# Side-chain swaps in a minibinder for Halobacillus 8-oxo-dGTP diphosphatase

The target was 8-oxo-dGTP diphosphatase from Halobacillus.

Target sequence: MDIGYTICFIKRDEEVLLLNRNSPPVQGMWNGVGGKMEKGETPLSSVQREVAEETNLFLDENLFQYKGTISWAIDGERAGGMEAFIVNIDDDGLYPTPVQIDEGILAWKDVSWILEKNNHGVSPMIPYYLHTLLNKKQEVHHHFTVHHGKIIEYIKGEERMHVVVP

Starting binder sequence: MLRPLTEEDLGITLRVYKPNGELVDPADVELYVDEDDPDPDRFQAVFYDDGVRFKRNAHRTRQ

Computed backbone of the complex, before any changes:
């Protein structure tokens, strides 16, 4: 499995900065910022570069929190994945949206809106994994099986679970 | 080879949540162990929601 992409969700208060893309993948849907890793990059250097290029936010690398992977298998043929990062910013500063960029439109979106049931405006995998990415320190791997454009299986793990021993 | 288990077999009480935070009815959660996995504390919880199979790979922690 070749994990060749990065994705970053920049959060302030209860909003996440998303990009509505002009081009595939997920054209016309809201997604995290990110892209394909270039030759010689680490996931961290890649995600920092993509955030700077797409948003003009020049964030110190210490702000990027690695959260694990999001991977997929599409119709038994197309497999891939992303290294996923979160950045929390304390925003009393200015980053007004919408902002038009070459790749599409950036906007702050409420987490509650992003996670609404049947939200067809966001990339379809996001509602499955975003809560975990935003709220858990543990690095988690998320795997999706997609058949004819529909998610048919979601695997989350591995997680350490505290048990009640009687 | 996945073998079915119960909460009693694992000695646990387990709460499983959907991505939206909703608790899954315990009666709808199936538990399995992979007989080929050498780690006896690993298990998988499975449920279905809206035609999607959810699997959670987990490791029980005793304290």
């Amino acid at each position: 499995m070749d994990i060749g992409y990065t994705i970053c969700f920049i959060k302030r208060d209860e909003e996440v900065l998303l990009l509505n893309r002009n081009s595939p993948p997920v054209q016309g849907m809201w997604n995290g910022v990110g892209g394909k890793m270039e030759k010689g990059e680490t996931p961290l250097s890649s995600v920092q570069r993509e955030v700077a290029e797409e948003t003009n936010l020049f964030l110190d690398e210490n702000l990027f929190q690695y959260k694990g992977t999001i991977s997929w298998a599409i119709d038994g043929e197309r497999a891939g994945g992303m290294e996923a990062f979160i950045v929390n910013i304390d925003d009393d500063g200015l980053y007004p949206t919408p902002v038009q960029i070459d790749e599409g439109i950036l906007a702050w979106k409420d987490v509650s809106w992003i996670l609404e049931k049947n939200n067809h405006g966001v990339s379809p995998m996001i509602p499955y994994y975003l809560h975990t990415l935003l709220n858990k320190k543990q690095e988690v791997h998320h795997h999706f099986t997609v058949h004819h454009g529909k998610i048919i299986e979601y695997i989350k793990g591995e997680e350490r679970m505290h048990v009640v021993v009687p | 080879m996945l073998r079915p288990l119960t909460e009693e077999d694992l000695g646990i009480t387990l709460r499983v949540y959907k991505p939206n935070g909703e608790l899954v009815d315990p009666a709808d959660v199936e538990l399995y162990v992979d007989e080929d996995d050498p780690d006896p504390d690993r298990f998988q919880a499975v449920f279905y929601d809206d035609g999607v199979r959810f699997k959670r790979n987990a490791h029980r922690t005793r304290q």

All structures and outcomes here were predicted by computer, and none was tested experimentally.

## Trial 1: F54V

With F54V, the binder was predicted to bind more weakly, so the start remained the working design. F54, in the binder's fourth strand, had rested against target Y128 and Y154, whereas valine only grazed Y154. Binder V52 gained contact with target Y128, but apparently could not replace the broad aromatic ring.

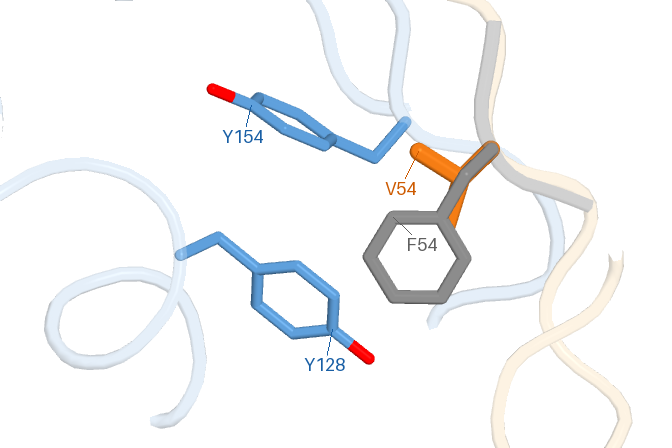
F54V is shown with the old side chain in gray, the new one in orange, and target Y128 and Y154 in blue. Only one of the repeated predictions is pictured each time, with dashes for its possible hydrogen bonds; a bond that most other predictions lack is treated as absent in the text.

## Trial 2: V52Q+R56H

V52Q+R56H ranked far lower and was dropped. In the fourth strand, V52 had touched target I151 and E153, while R56 had formed a salt bridge with target E159. The variant could not be placed reliably, so its contacts were unknown. Polar glutamine may have suited the hydrophobic I151 poorly, but neither swap was tested alone.

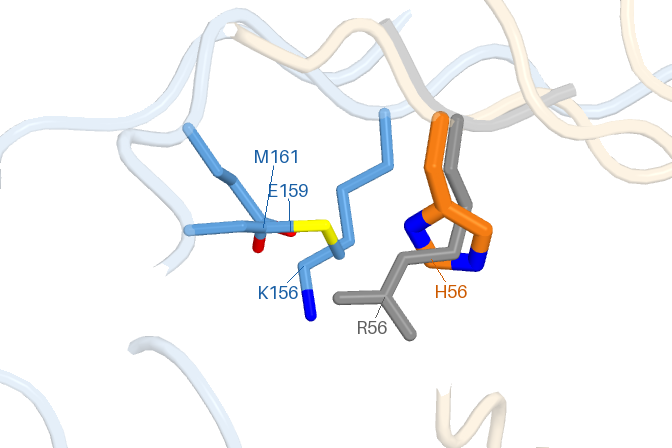
R56H is shown near target K156, E159 and M161, with the variant laid onto the earlier design's pose.

## Trial 3: A58Y+T61V

A58Y+T61V came out far ahead in the prediction and became the working design. In the fourth strand, A58 had touched target M161, and tyrosine reached target E159 as well. V61 kept threonine's backbone hydrogen bonds to target M161 and V163 while adding packing against R160 and H162. Elsewhere, binder Q63 gained a backbone bond to target V163, and binder R56 lost its salt bridge. Tyrosine and valine both suit strands and probably buried more surface, though their contributions could not be separated.

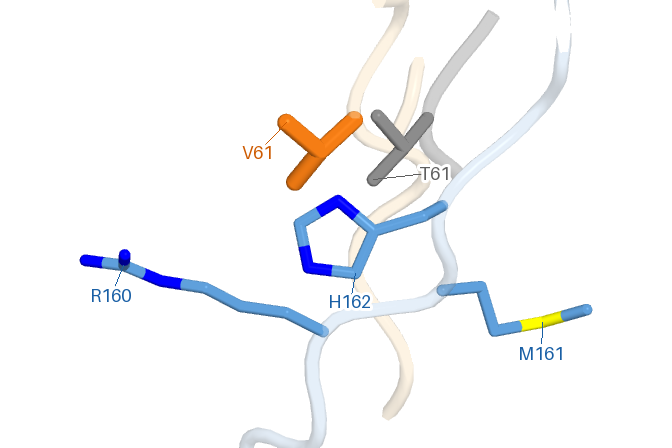
T61V is shown with target R160, M161 and H162.

## Trial 4: E30T+K55V+R56Y

Tighter binding was predicted for E30T+K55V+R56Y, and all three swaps were carried forward. Position 30, in the binder's second strand, made no lasting target contact before or after. V55 gave up lysine's packing and salt bridge with target E153, but kept the contact with I155 and the backbone bonds to Y154 and K156.

Binder R56 had held a positive charge beside target K156, whereas neutral tyrosine lay against both that lysine and target Y154. Less repulsion and more packing plausibly helped, although no swap was isolated.

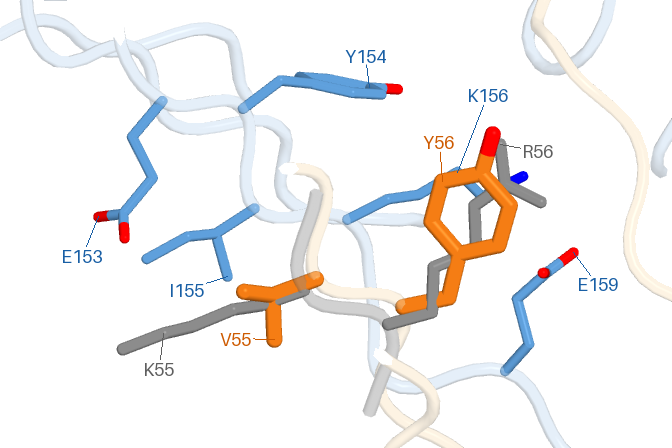
K55V+R56Y is shown with target E153, Y154, I155, K156 and E159.

## Trial 5: D49E+D50Q

D49E+D50Q ranked about level with the working design and was not kept. Lengthening D49, in the binder's third strand, removed its salt bridge to target K117. The neighbouring loop residue 50 only brushed target K117 and N118 in either form. The bridge therefore seemed to contribute little.

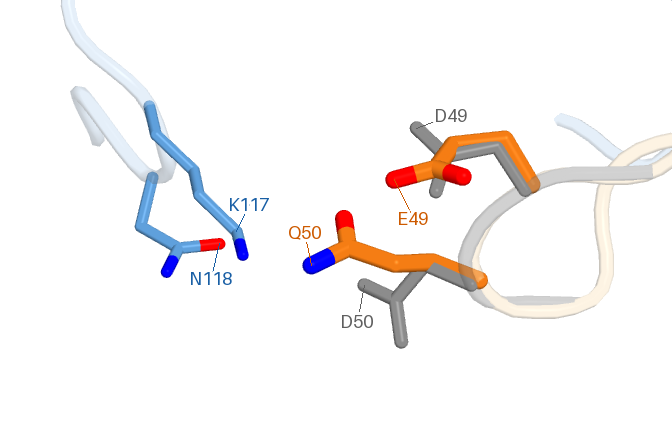
D49E+D50Q is shown with target K117 and N118.

## Trial 6: H59R

H59R left the prediction essentially unchanged, and histidine stayed. Both residues leaned on target E158 and made backbone hydrogen bonds to E159 and M161. Such bonds join neighbouring strands through the main chain, which may explain why a different side chain was tolerated.

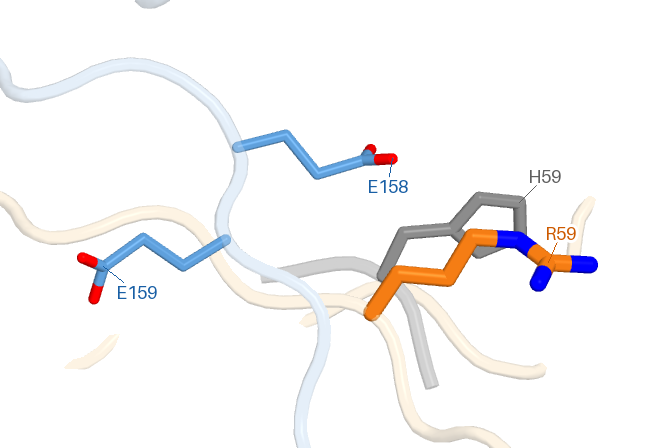
H59R is shown with target E158 and E159.

## Trial 7: V55P

V55P fell far behind in the prediction and was discarded. Valine had touched target I155 and bonded to the backbone of Y154 and K156, but no dependable arrangement emerged for the variant. Proline lacks a backbone amide hydrogen and restricts the chain's shape, so it probably disrupted the pairing between binder and target strands.

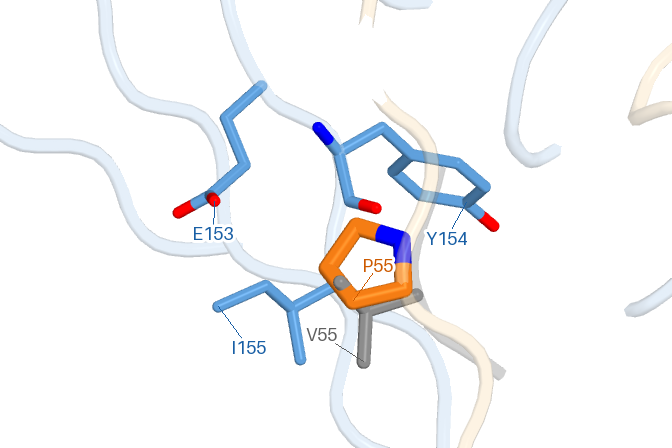
V55P is shown near target E153, Y154 and I155, with the variant superimposed on the earlier design's pose.

## Trial 8: D50Y+V55A+R62E

The combination D50Y+V55A+R62E was predicted to bind more weakly and was set aside. Y50 gained packing and a hydrogen bond with target K117, while binder D49 lost its bridge to that lysine. A55 preserved the backbone bonds but no longer reached target I155. R62 had rested on target V165, whereas glutamate only skimmed V163. Lost packing along the fourth strand may have outweighed the loop's gains, but no single swap could be blamed.

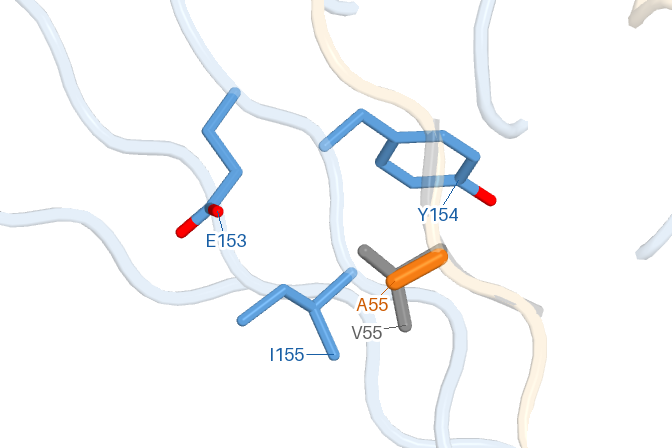
V55A is shown with target E153, Y154 and I155.

## Trial 9: E35D+Q63R

E35D+Q63R made no clear difference to the ranking and was not adopted. Binder loop position 35 had no persistent target contact with either acid. At the binder's end, arginine lost glutamine's packing and hydrogen bond with target H162 but retained the backbone bond to V163, suggesting that the H162 contacts were dispensable here.

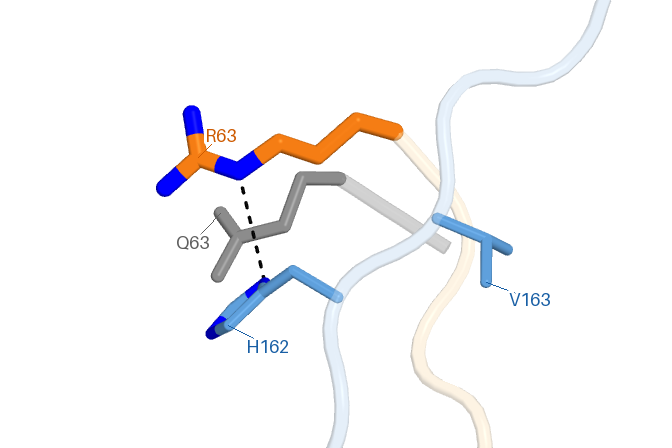
Q63R is shown with target H162 and V163.

## Trial 10: F54G+R62N

The F54G+R62N variant ranked far lower, leaving the working design in place. F54 had lain against target Y128 and Y154, and R62 against target V165. The variant's placement was too uncertain to assign new contacts. Glycine removes the ring and makes a strand more flexible, an explanation consistent with F54V, though R62N may also have contributed.

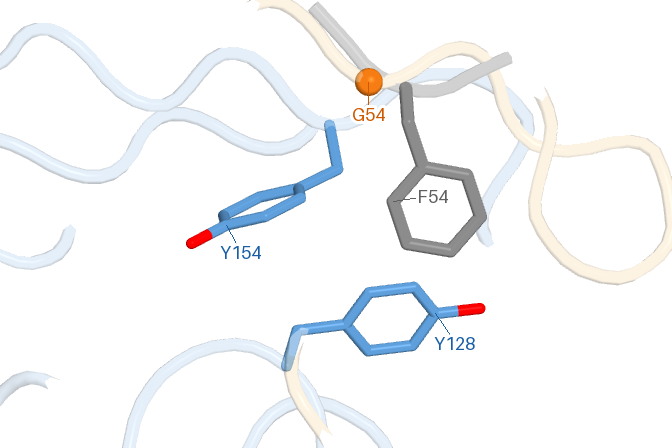
F54G is shown with target Y128 and Y154.

## Trial 11: Y58F

Y58F was predicted to bind about as tightly, and tyrosine was retained. Both rings contacted target E159 and M161. Since phenylalanine lacks only the hydroxyl, that group appeared to add little.

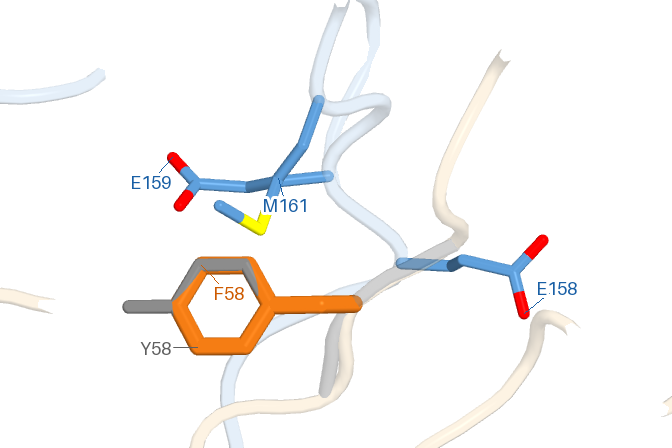
Y58F is shown with target E158, E159 and M161.

## Trial 12: N57M

N57M came out roughly even and was not carried forward. Methionine kept the backbone pairing with target K156 and E159, lost asparagine's additional hydrogen bond to the K156 backbone, and spread over target I155, G157 and E158. Binder Y58 also lost contact with target E159, so gains and losses may have cancelled.

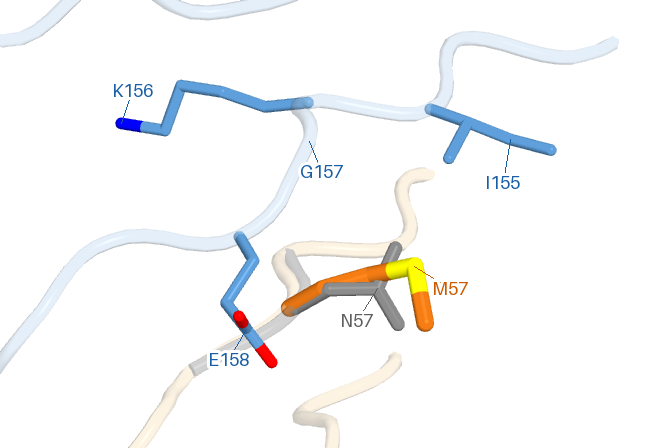
N57M is shown with target I155, K156, G157 and E158.

## Trial 13: V61L

The ranking held steady with V61L, so valine remained. Leucine preserved the backbone bonds and the packing against target R160 and H162, and also pressed against M161. Elsewhere, binder D49 lost its salt bridge. Either aliphatic side chain seemed adequate at position 61.

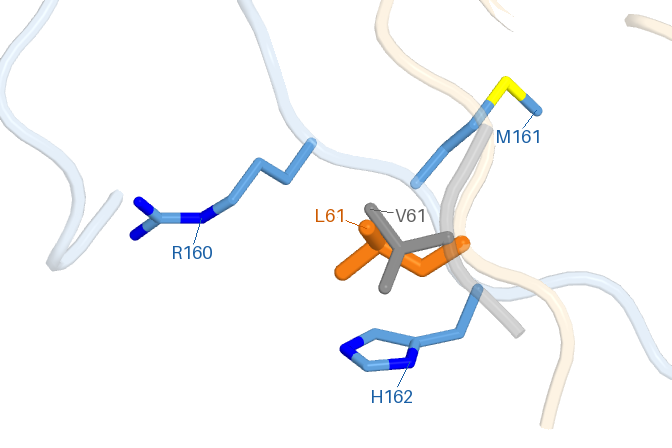
V61L is shown with target R160, M161 and H162.

## Trial 14: N57K

N57K ranked alongside the working design and did not replace it. Lysine maintained the strand pairing, trading asparagine's extra bond to target K156 for contact with I155. Together with N57M, this suggested a position tolerant of quite different chemistries.

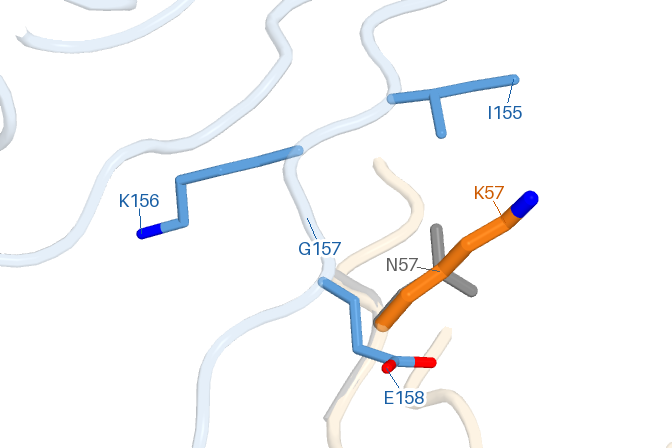
N57K is shown with target I155, K156, G157 and E158.

## Trial 15: R42Y+Y58A

R42Y+Y58A came out behind in the prediction and was dropped. R42, in the binder's third strand, had formed a salt bridge with target E158, whereas tyrosine found no stable contact. A58 still touched target M161 but not E159, and binder I12, D49 and V61 also lost contacts. Removing the charge, the ring at 58, or both could have caused the decline.

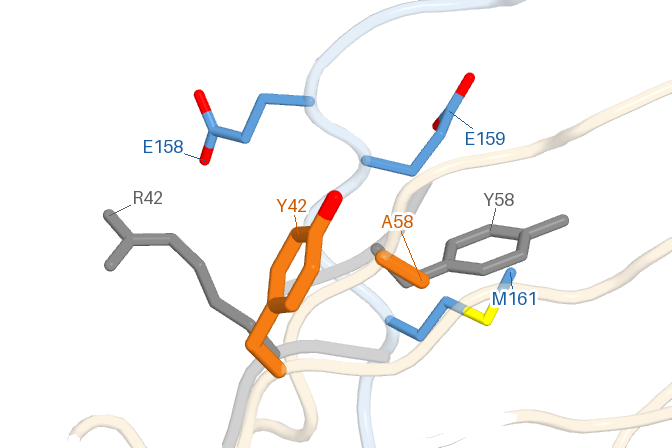
R42Y+Y58A is shown with target E158, E159 and M161.

## Trial 16: R60L

R60L was predicted to bind more tightly and joined the working design. This fourth-strand position shifted its contact from target V163 to M161, whose hydrophobic side chain plausibly suited leucine. Binder I12 and F43 lost contact with that methionine, and binder Y58 with target E159. Meanwhile, binder N57 settled against target G157 and E158, and binder Q63 gained a backbone bond to target V165. The benefit may thus have included adjustments along the strand.

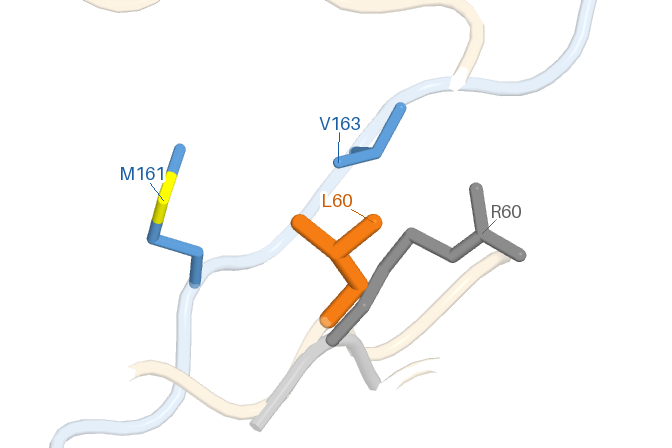
R60L is shown with target M161 and V163.

## Trial 17: R42K

With R42K, the ranking was about the same, and arginine stayed. Lysine reproduced both the packing and the salt bridge with target E158, although binder N57 lost contact with that glutamate. Either positive side chain appeared to serve.

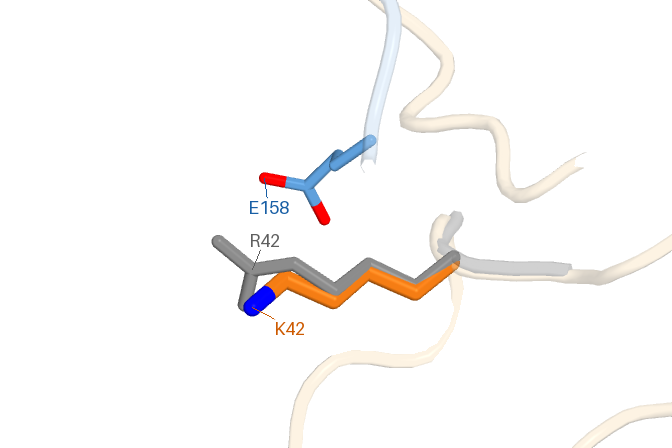
R42K is shown with target E158.

## The resulting design

The best design overall carried E30T+K55V+R56Y+A58Y+R60L+T61V. It ranked far higher than the start, and its interface was predicted with confidence.

Final binder sequence: MLRPLTEEDLGITLRVYKPNGELVDPADVTLYVDEDDPDPDRFQAVFYDDGVRFVYNYHLVRQ

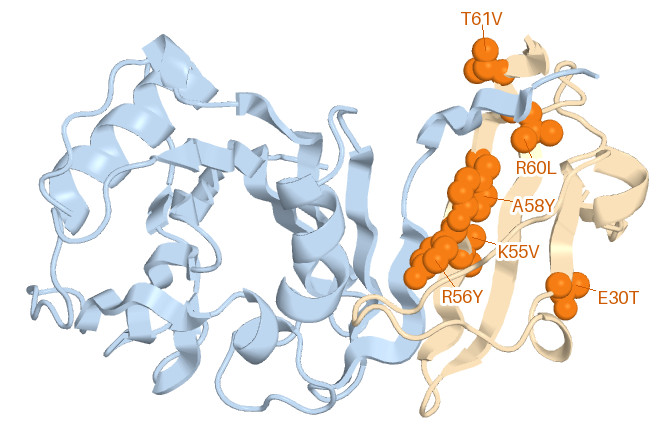
The whole final complex is shown with the target in pale blue, the binder in pale orange, and side chains that differ from the start as orange spheres.

## What this target wants from a binder

The predictions favored a binder strand paired with the target from I152 to V165, through backbone bonds at binder positions 53, 55, 57, 59, 61 and 63. Along it, the clearest side-chain preferences were phenylalanine at 54, against target Y128 and Y154, and leucine at 60, against target M161.

Combined swaps gave less direct support for valine at binder position 55, tyrosine at 56, an aromatic ring at 58, an aliphatic residue at 61, and a positive charge at 42 facing target E158. Binder positions 57, 59 and 63 tolerated the alternatives tried, all of which preserved backbone pairing.

The predictions argued against proline within the paired strand and against shrinking binder F54. They also suggested caution with glutamine at 52, histidine at 56, alanine at 55 or 58, and replacing binder R62, although these were tested only alongside other swaps.